Researcher: The target is a DUF2922 domain-containing protein from Carnobacteriaceae: MDTTLTLELKFRAADGKNKNLIIRNPTEGLTSAEIKPVMQKIIGLDAFAVKGTNPYSLIDSARYVKRTTTDLFNSEI

The starting nanobody, numbered sequentially rather than by an antibody scheme, is: QLQLVESGGGLVQPGGSLRLSCAASGFVLNDIFEAWVRQPHGKGLEYIAQINLQDGDIYYSDSVKGRFTISRDNAKNTLYLQMNSLKPEDTAMYYCAKSAVEYLRVKLYKGQGTQVTVSS

A model of the two together, with the target as the first chain:
Amino acid sequence: MDTTLTLELKFRAADGKNKNLIIRNPTEGLTSAEIKPVMQKIIGLDAFAVKGTNPYSLIDSARYVKRTTTDLFNSEI
Amino acid sequence: QLQLVESGGGLVQPGGSLRLSCAASGFVLNDIFEAWVRQPHGKGLEYIAQINLQDGDIYYSDSVKGRFTISRDNAKNTLYLQMNSLKPEDTAMYYCAKSAVEYLRVKLYKGQGTQVTVSS
Repeated sequence: MDTTLTLELKFRAADGKNKNLIIRNPTEGLTSAEIKPVMQKIIGLDAFAVKGTNPYSLIDSARYVKRTTTDLFNSEI
Repeated sequence: QLQLVESGGGLVQPGGSLRLSCAASGFVLNDIFEAWVRQPHGKGLEYIAQINLQDGDIYYSDSVKGRFTISRDNAKNTLYLQMNSLKPEDTAMYYCAKSAVEYLRVKLYKGQGTQVTVSS
């Protein structure tokens, strides 16, 4: 049984499409007040934001994702 | 601690080609972008090529689109810039850069640069 925790940051581009950024081994227990400034800085680092469709144009959402995997079988046992 | 070292710069005639390398030593877990940035003498920085490390999307500035190609060798942890059809206006110091997220901070790493001079 394997359990992983990631933090998914969702952004919206000016063309209405979205883009996710996956943070591995995130700090747990982050609030919206803590993560929003980080997401704004990520938008500010996109060097091509002025030149066209920016995949990280607007902040949309952030969420923790916990994934647990349990194998029902493994043929190499 | 992540370190970036550029190489491959030099003097070349207009219309020539160069291939820049950026070797990374060390590790960051949540990297986002790798880019080539250039600075002509006495002028500001220009981001010319970028790769999104999360999905592989690649962007070029209009000044280099069609002439330069960014690529990456993951096994060697090395970023490349193939520069073809070089023009005198491509003369600049070229830097590689990497951005990452660590502990609620966005960090930018930049190398020391390699000089490219395009002149007759």

Modeller: All structures and binding effects here are computed, not measured.

Researcher: The first step makes Asn30Gln and Asp57Tyr in the binder. Asn30 touches target Ile23 and Arg24, hydrogen-bonding to the latter's backbone, while Asp57 forms a salt bridge with target Lys19. Is the variant predicted to be a poorer binder?

Modeller: Yes, far poorer, so the starting design remains the baseline. No reliable pose emerges, but tyrosine removes a charge, and the longer glutamine may misplace the hydrogen bond.

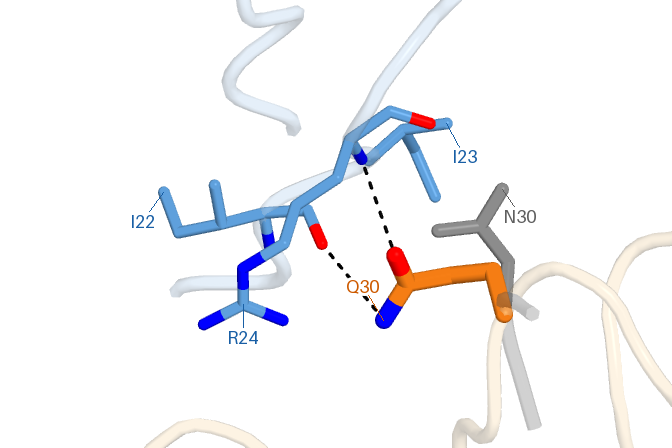
Asn30Gln, with the old side chain gray, the new one orange, and target Ile22, Ile23 and Arg24 blue. Here and below, any dashes link polar atoms that lie close in one sampled model; the discussion ignores those that don't recur across predictions.

Researcher: Summarise the consequence of Asn30Glu and Asp57Glu, at those same contacts.

Modeller: Greatly reduced predicted binding, with no trustworthy pose, so the baseline stays. Position 57 keeps its charge, which suggests that extra length at either site, or new charge at 30, is the problem.

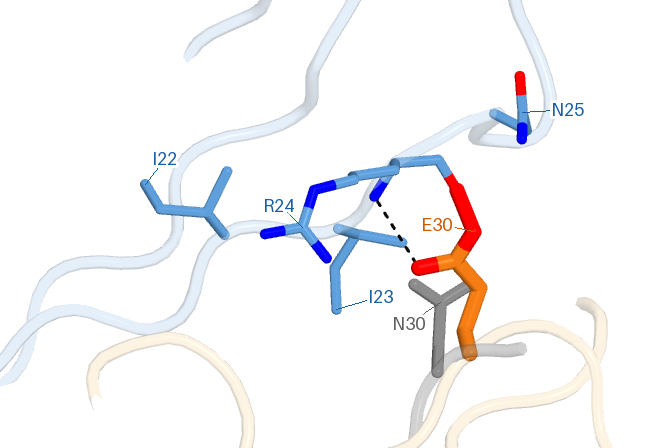
Asn30Glu beside target Ile22, Ile23, Arg24 and Asn25.

Researcher: Binder Gln54 touches target Leu21 and hydrogen-bonds to the Ile22 backbone. Binder Leu104 rests against target Leu30 and Val38. Do Gln54Ile and Leu104Val make a better binder?

Modeller: No, a much worse one is predicted, and neither is kept. The pose is uncertain, but isoleucine cannot make that hydrogen bond, and valine may fall short of the hydrophobic patch.

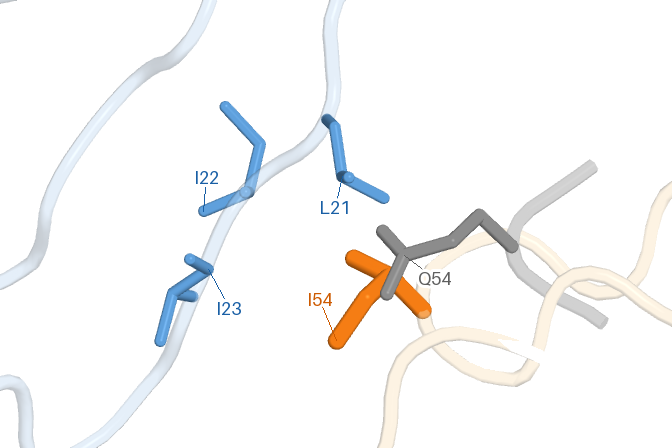
Gln54Ile beside target Leu21, Ile22 and Ile23.

Researcher: Binder Ile32 lies against target Leu21 and Ile42, and binder Asp55 pairs with target Lys19. Do Ile32Asn and Asp55Tyr make a weaker binder?

Modeller: Yes, far weaker in the prediction, so both are dropped. Their contacts are unresolved, though a polar group on a hydrophobic surface and a lost salt bridge could each be costly.

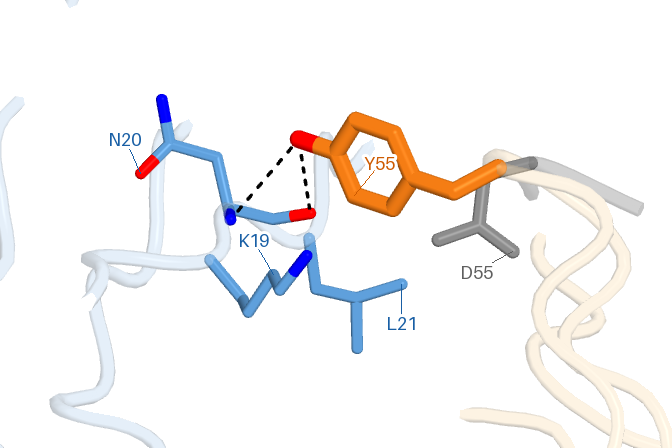
Asp55Tyr beside target Lys19, Asn20 and Leu21.

Researcher: Ile32Tyr and Gln54Trp replace both binder residues touching target Leu21. Is the effect on affinity positive, negative or null?

Modeller: Strongly negative, as computed, and the baseline holds. The binder cannot be placed reliably. The large rings may crowd the target's strand and disrupt the bond to its Ile22 backbone.

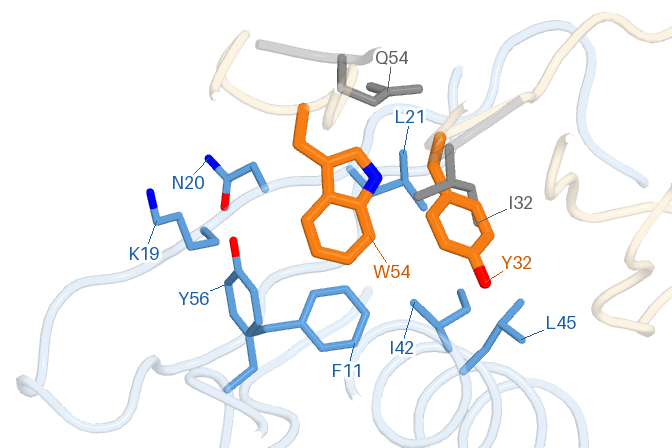
Gln54Trp and Ile32Tyr with target residues including Leu21, Ile42 and Tyr56.

Researcher: Binder Val106 meets Lys41 and Leu45 on a target helix. Is binding gained or reduced with Val106Trp plus Gln54Met, at the strand contact?

Modeller: Predicted binding is sharply reduced, without a dependable pose, and both are discarded. Methionine is about glutamine's size but lacks its amide, and tryptophan may be too bulky for the helix face.

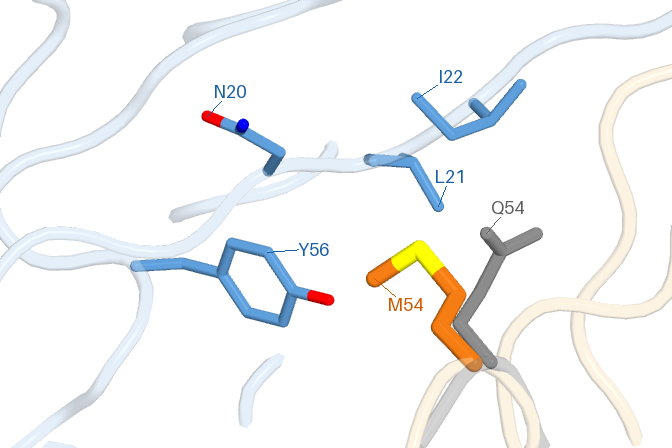
Gln54Met laid onto the baseline pose, near target Leu21 and Ile22.

Researcher: Binder Val101 touches target Ile23 and, like binder Ile32, target Ile42. Is a variant with Ile32Pro and Val101Pro a poorer binder?

Modeller: Yes, it is modelled as far poorer and is set aside. Its placement is unclear. Proline restricts the backbone and removes its NH, so either loop may be distorted.

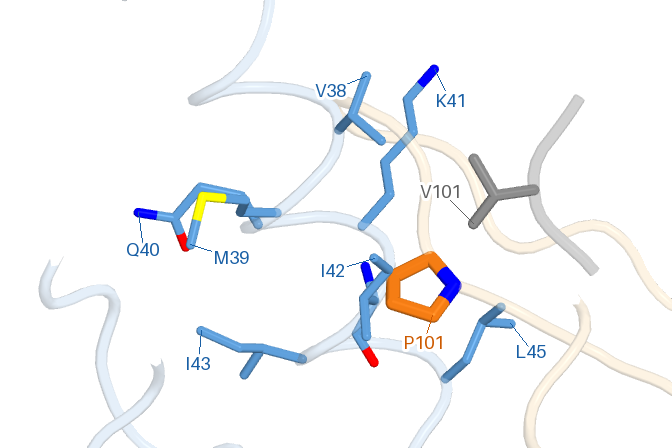
Val101Pro laid onto the baseline pose, near target Val38, Lys41 and Ile42.

Researcher: Binder Leu29 touches target Arg24 and hydrogen-bonds to it through its own backbone, while binder Tyr103 has no consistent contact. Summarise the consequence of Leu29Gly and Tyr103Gly.

Modeller: Essentially unaltered predicted binding, so the baseline stays. Gly29 has no lasting contact, and Gly103 just grazes target Thr27. Leu29's contacts therefore seem dispensable.

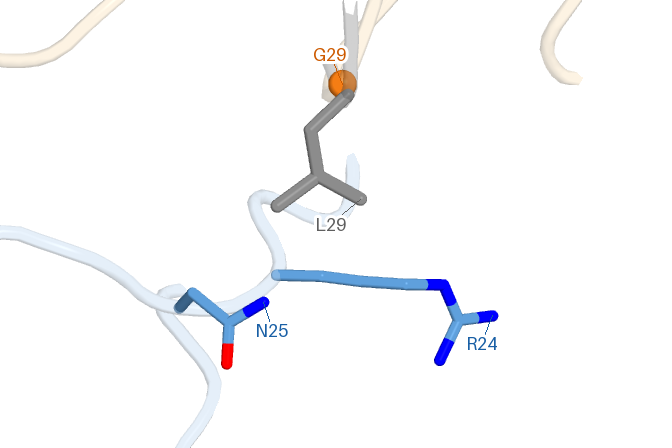
Leu29Gly beside target Arg24 and Asn25.

Researcher: Gln54Phe and Asp57Asn change partners of the target's Ile22 backbone and Lys19. Do they make a better binder?

Modeller: No, the prediction is much worse, and neither carries forward. There is no clear pose, but phenylalanine lacks the amide and asparagine lacks the charge, so either polar link may matter.

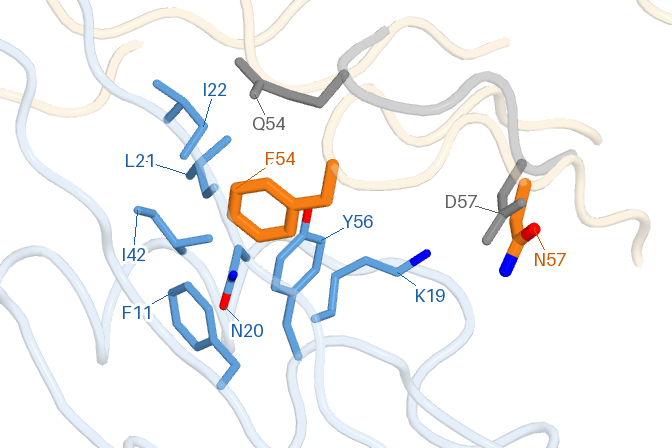
Gln54Phe and Asp57Asn laid onto the baseline pose, near target Lys19, Leu21 and Ile22.

Researcher: Binder Asn52 hydrogen-bonds to target Tyr56. Does Asn52Asp, with Ile32Leu at the contact with target Leu21 and Ile42, make a weaker binder?

Modeller: No, computed binding is about unchanged, and neither is adopted. Asp52 keeps the hydrogen bond and adds a salt bridge to target Lys19, while Leu32 keeps Ile42 but loses Leu21. The effects may cancel, or both may be small.

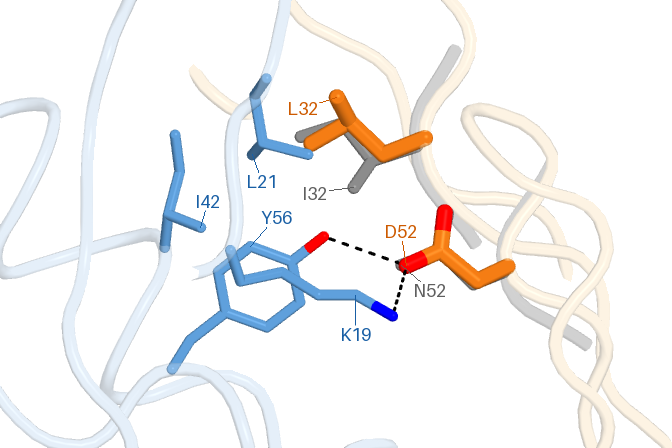
Ile32Leu and Asn52Asp with target Lys19, Leu21, Ile42 and Tyr56.

Researcher: Gln54Ile and Val106Met alter the contacts with target Leu21 and Ile22, and with Lys41 and Leu45. Is their effect positive, negative or null?

Modeller: Strongly negative for predicted affinity, so the baseline stands. No pose is convincing. The lost Gln54 hydrogen bond is again a suspect, although methionine's part cannot be separated.

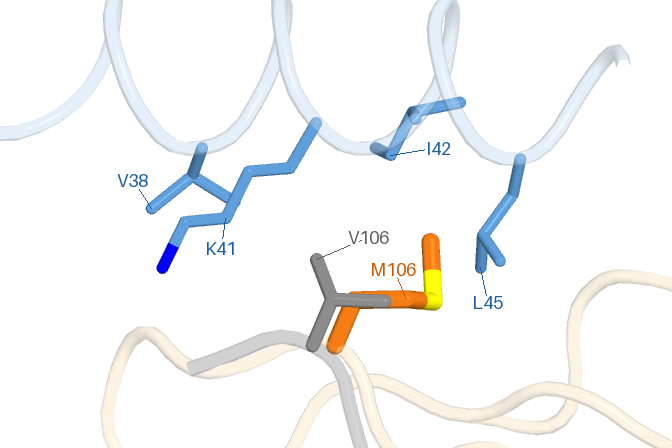
Val106Met beside target Val38, Lys41, Ile42 and Leu45.

Researcher: Is binding gained or reduced with Leu29Glu and Gln54Tyr, which replace partners of target Arg24 and Ile22, respectively?

Modeller: Reduced, in the prediction, and both are dropped. Glutamate could in principle pair with Arg24, but no reliable pose supports that. Tyrosine probably cannot reproduce glutamine's hydrogen-bond geometry.

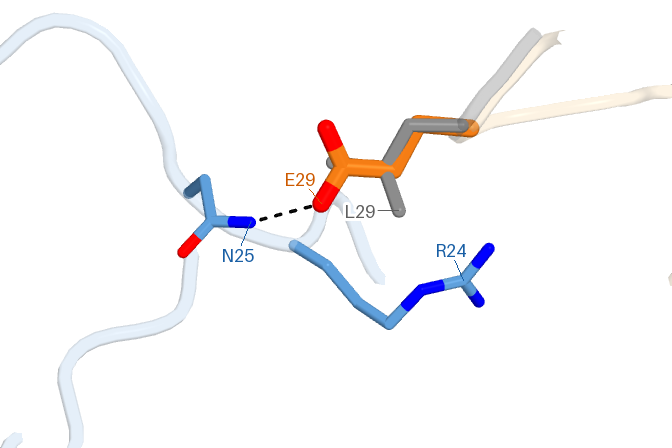
Leu29Glu beside target Arg24 and Asn25.

Researcher: Asn52Leu replaces the hydrogen-bond partner of target Tyr56, and Val101Ile enlarges a residue touching target Ile23 and Ile42. Is this variant a poorer binder?

Modeller: No, it is predicted to be far better and becomes the baseline. Leu52 nestles against target Lys19, Pro55 and Tyr56, and Ile101 keeps valine's partners. Binder Ile32, Phe33 and Gln54 gain packing with target Tyr56, Phe48 and Ile22, respectively. Broader hydrophobic contact probably outweighs the lost hydrogen bond, though neither substitution can be credited alone.

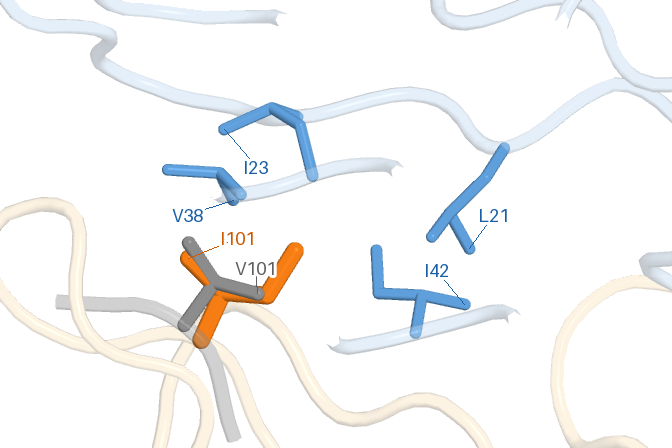
Val101Ile beside target Leu21, Ile23, Val38 and Ile42.

Researcher: Binder Ala100 and Tyr103 have no stable contact with the target. Do Ala100Phe and Tyr103Asn make a better binder?

Modeller: Yes, they are predicted to, and both join the baseline. Neither new residue touches the target consistently, and binder Ile101 loses target Ile42, so the contacts do not explain the gain.

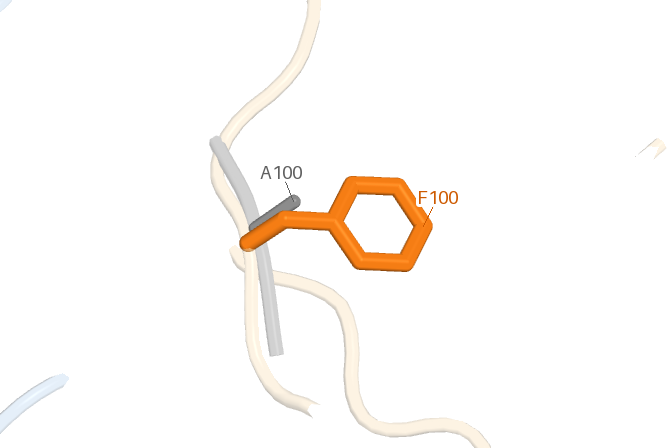
Ala100Phe, with no target residue close enough to be drawn.

Researcher: Asp55Glu lengthens a salt-bridge partner of target Lys19, and Leu104Asp replaces the residue against target Leu30 and Val38. Do they make a weaker binder?

Modeller: Yes, much weaker as modelled, and neither is kept. The pose is unresolved. A charge probably suits that hydrophobic patch poorly, and glutamate may also misalign the salt bridge.

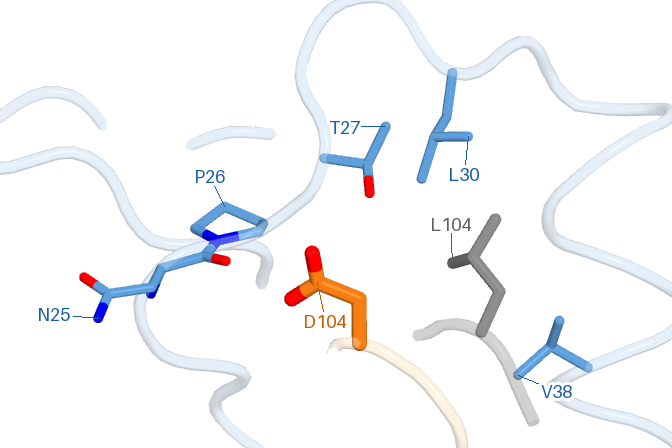
Leu104Asp laid onto the baseline pose, near target Thr27, Leu30 and Val38.

Researcher: Binder Phe33 now only brushes target Leu45, while binder Leu108 rests against it. Is the effect of Phe33Tyr and Leu108Glu positive, negative or null?

Modeller: Roughly null for computed affinity, so the baseline stays. Tyr33 meets target Leu45, Ala47 and Phe48. Binder Gln50 gains a hydrogen bond to the target's Ala47 backbone, binder Leu52 reaches Phe48, and binder Tyr47 shifts from Phe48 to target Asp46. However, binder positions 106 and 108 both lose Leu45, which may offset those gains.

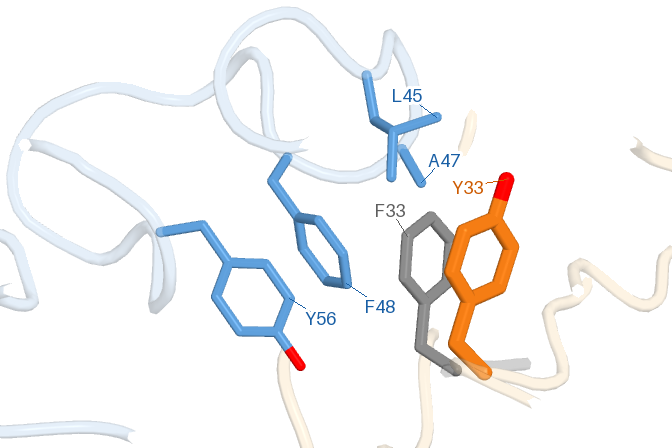
Phe33Tyr beside target Leu45, Ala47, Phe48 and Tyr56.

Researcher: Which design is best overall?

Modeller: The one carrying Asn52Leu, Ala100Phe, Val101Ile and Tyr103Asn. It is predicted to bind far better than the start, with moderate confidence in its interface: QLQLVESGGGLVQPGGSLRLSCAASGFVLNDIFEAWVRQPHGKGLEYIAQILLQDGDIYYSDSVKGRFTISRDNAKNTLYLQMNSLKPEDTAMYYCAKSFIENLRVKLYKGQGTQVTVSS

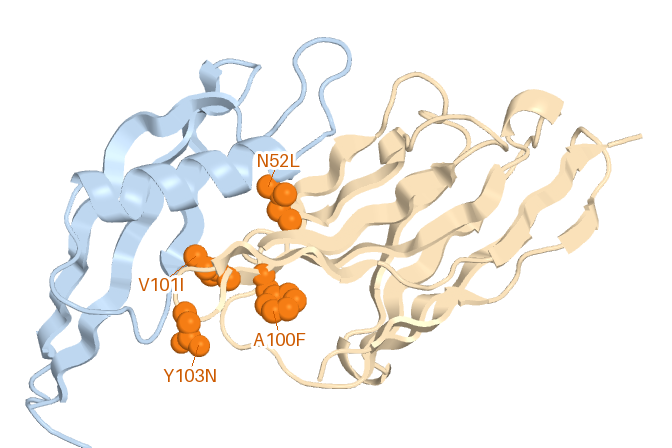
The final complex, with the target pale blue, the binder pale orange and the substituted side chains as orange spheres.

Researcher: What does this target want from a binder?

Modeller: The predictions favor hydrophobic contacts bordered by well-placed polar ones. Aliphatic binder residues cover the nonpolar surface: Leu52 on target Lys19, Pro55 and Tyr56; Ile32 on target Leu21, Ile42 and Tyr56; Leu104 on target Leu30 and Val38; and Val106 along the target's helix. The amides of binder Asn30 and Gln54 hydrogen-bond to the target's backbone, and binder Asp55 and Asp57 pair with its Lys19. Binder Phe100, Ile101 and Asn103 belong to favored pairs but lack steady contacts in the final model, and position 29 appears to tolerate glycine.

The predictions disfavor replacing Gln54 with hydrophobic or aromatic residues, lengthening Asn30, and lengthening or neutralizing either aspartate. They also count against asparagine or tyrosine at 32, proline at 32 or 101, smaller or charged residues at 104, and larger ones at 106. Every substitution comes paired with another, so these preferences for single positions remain inferences.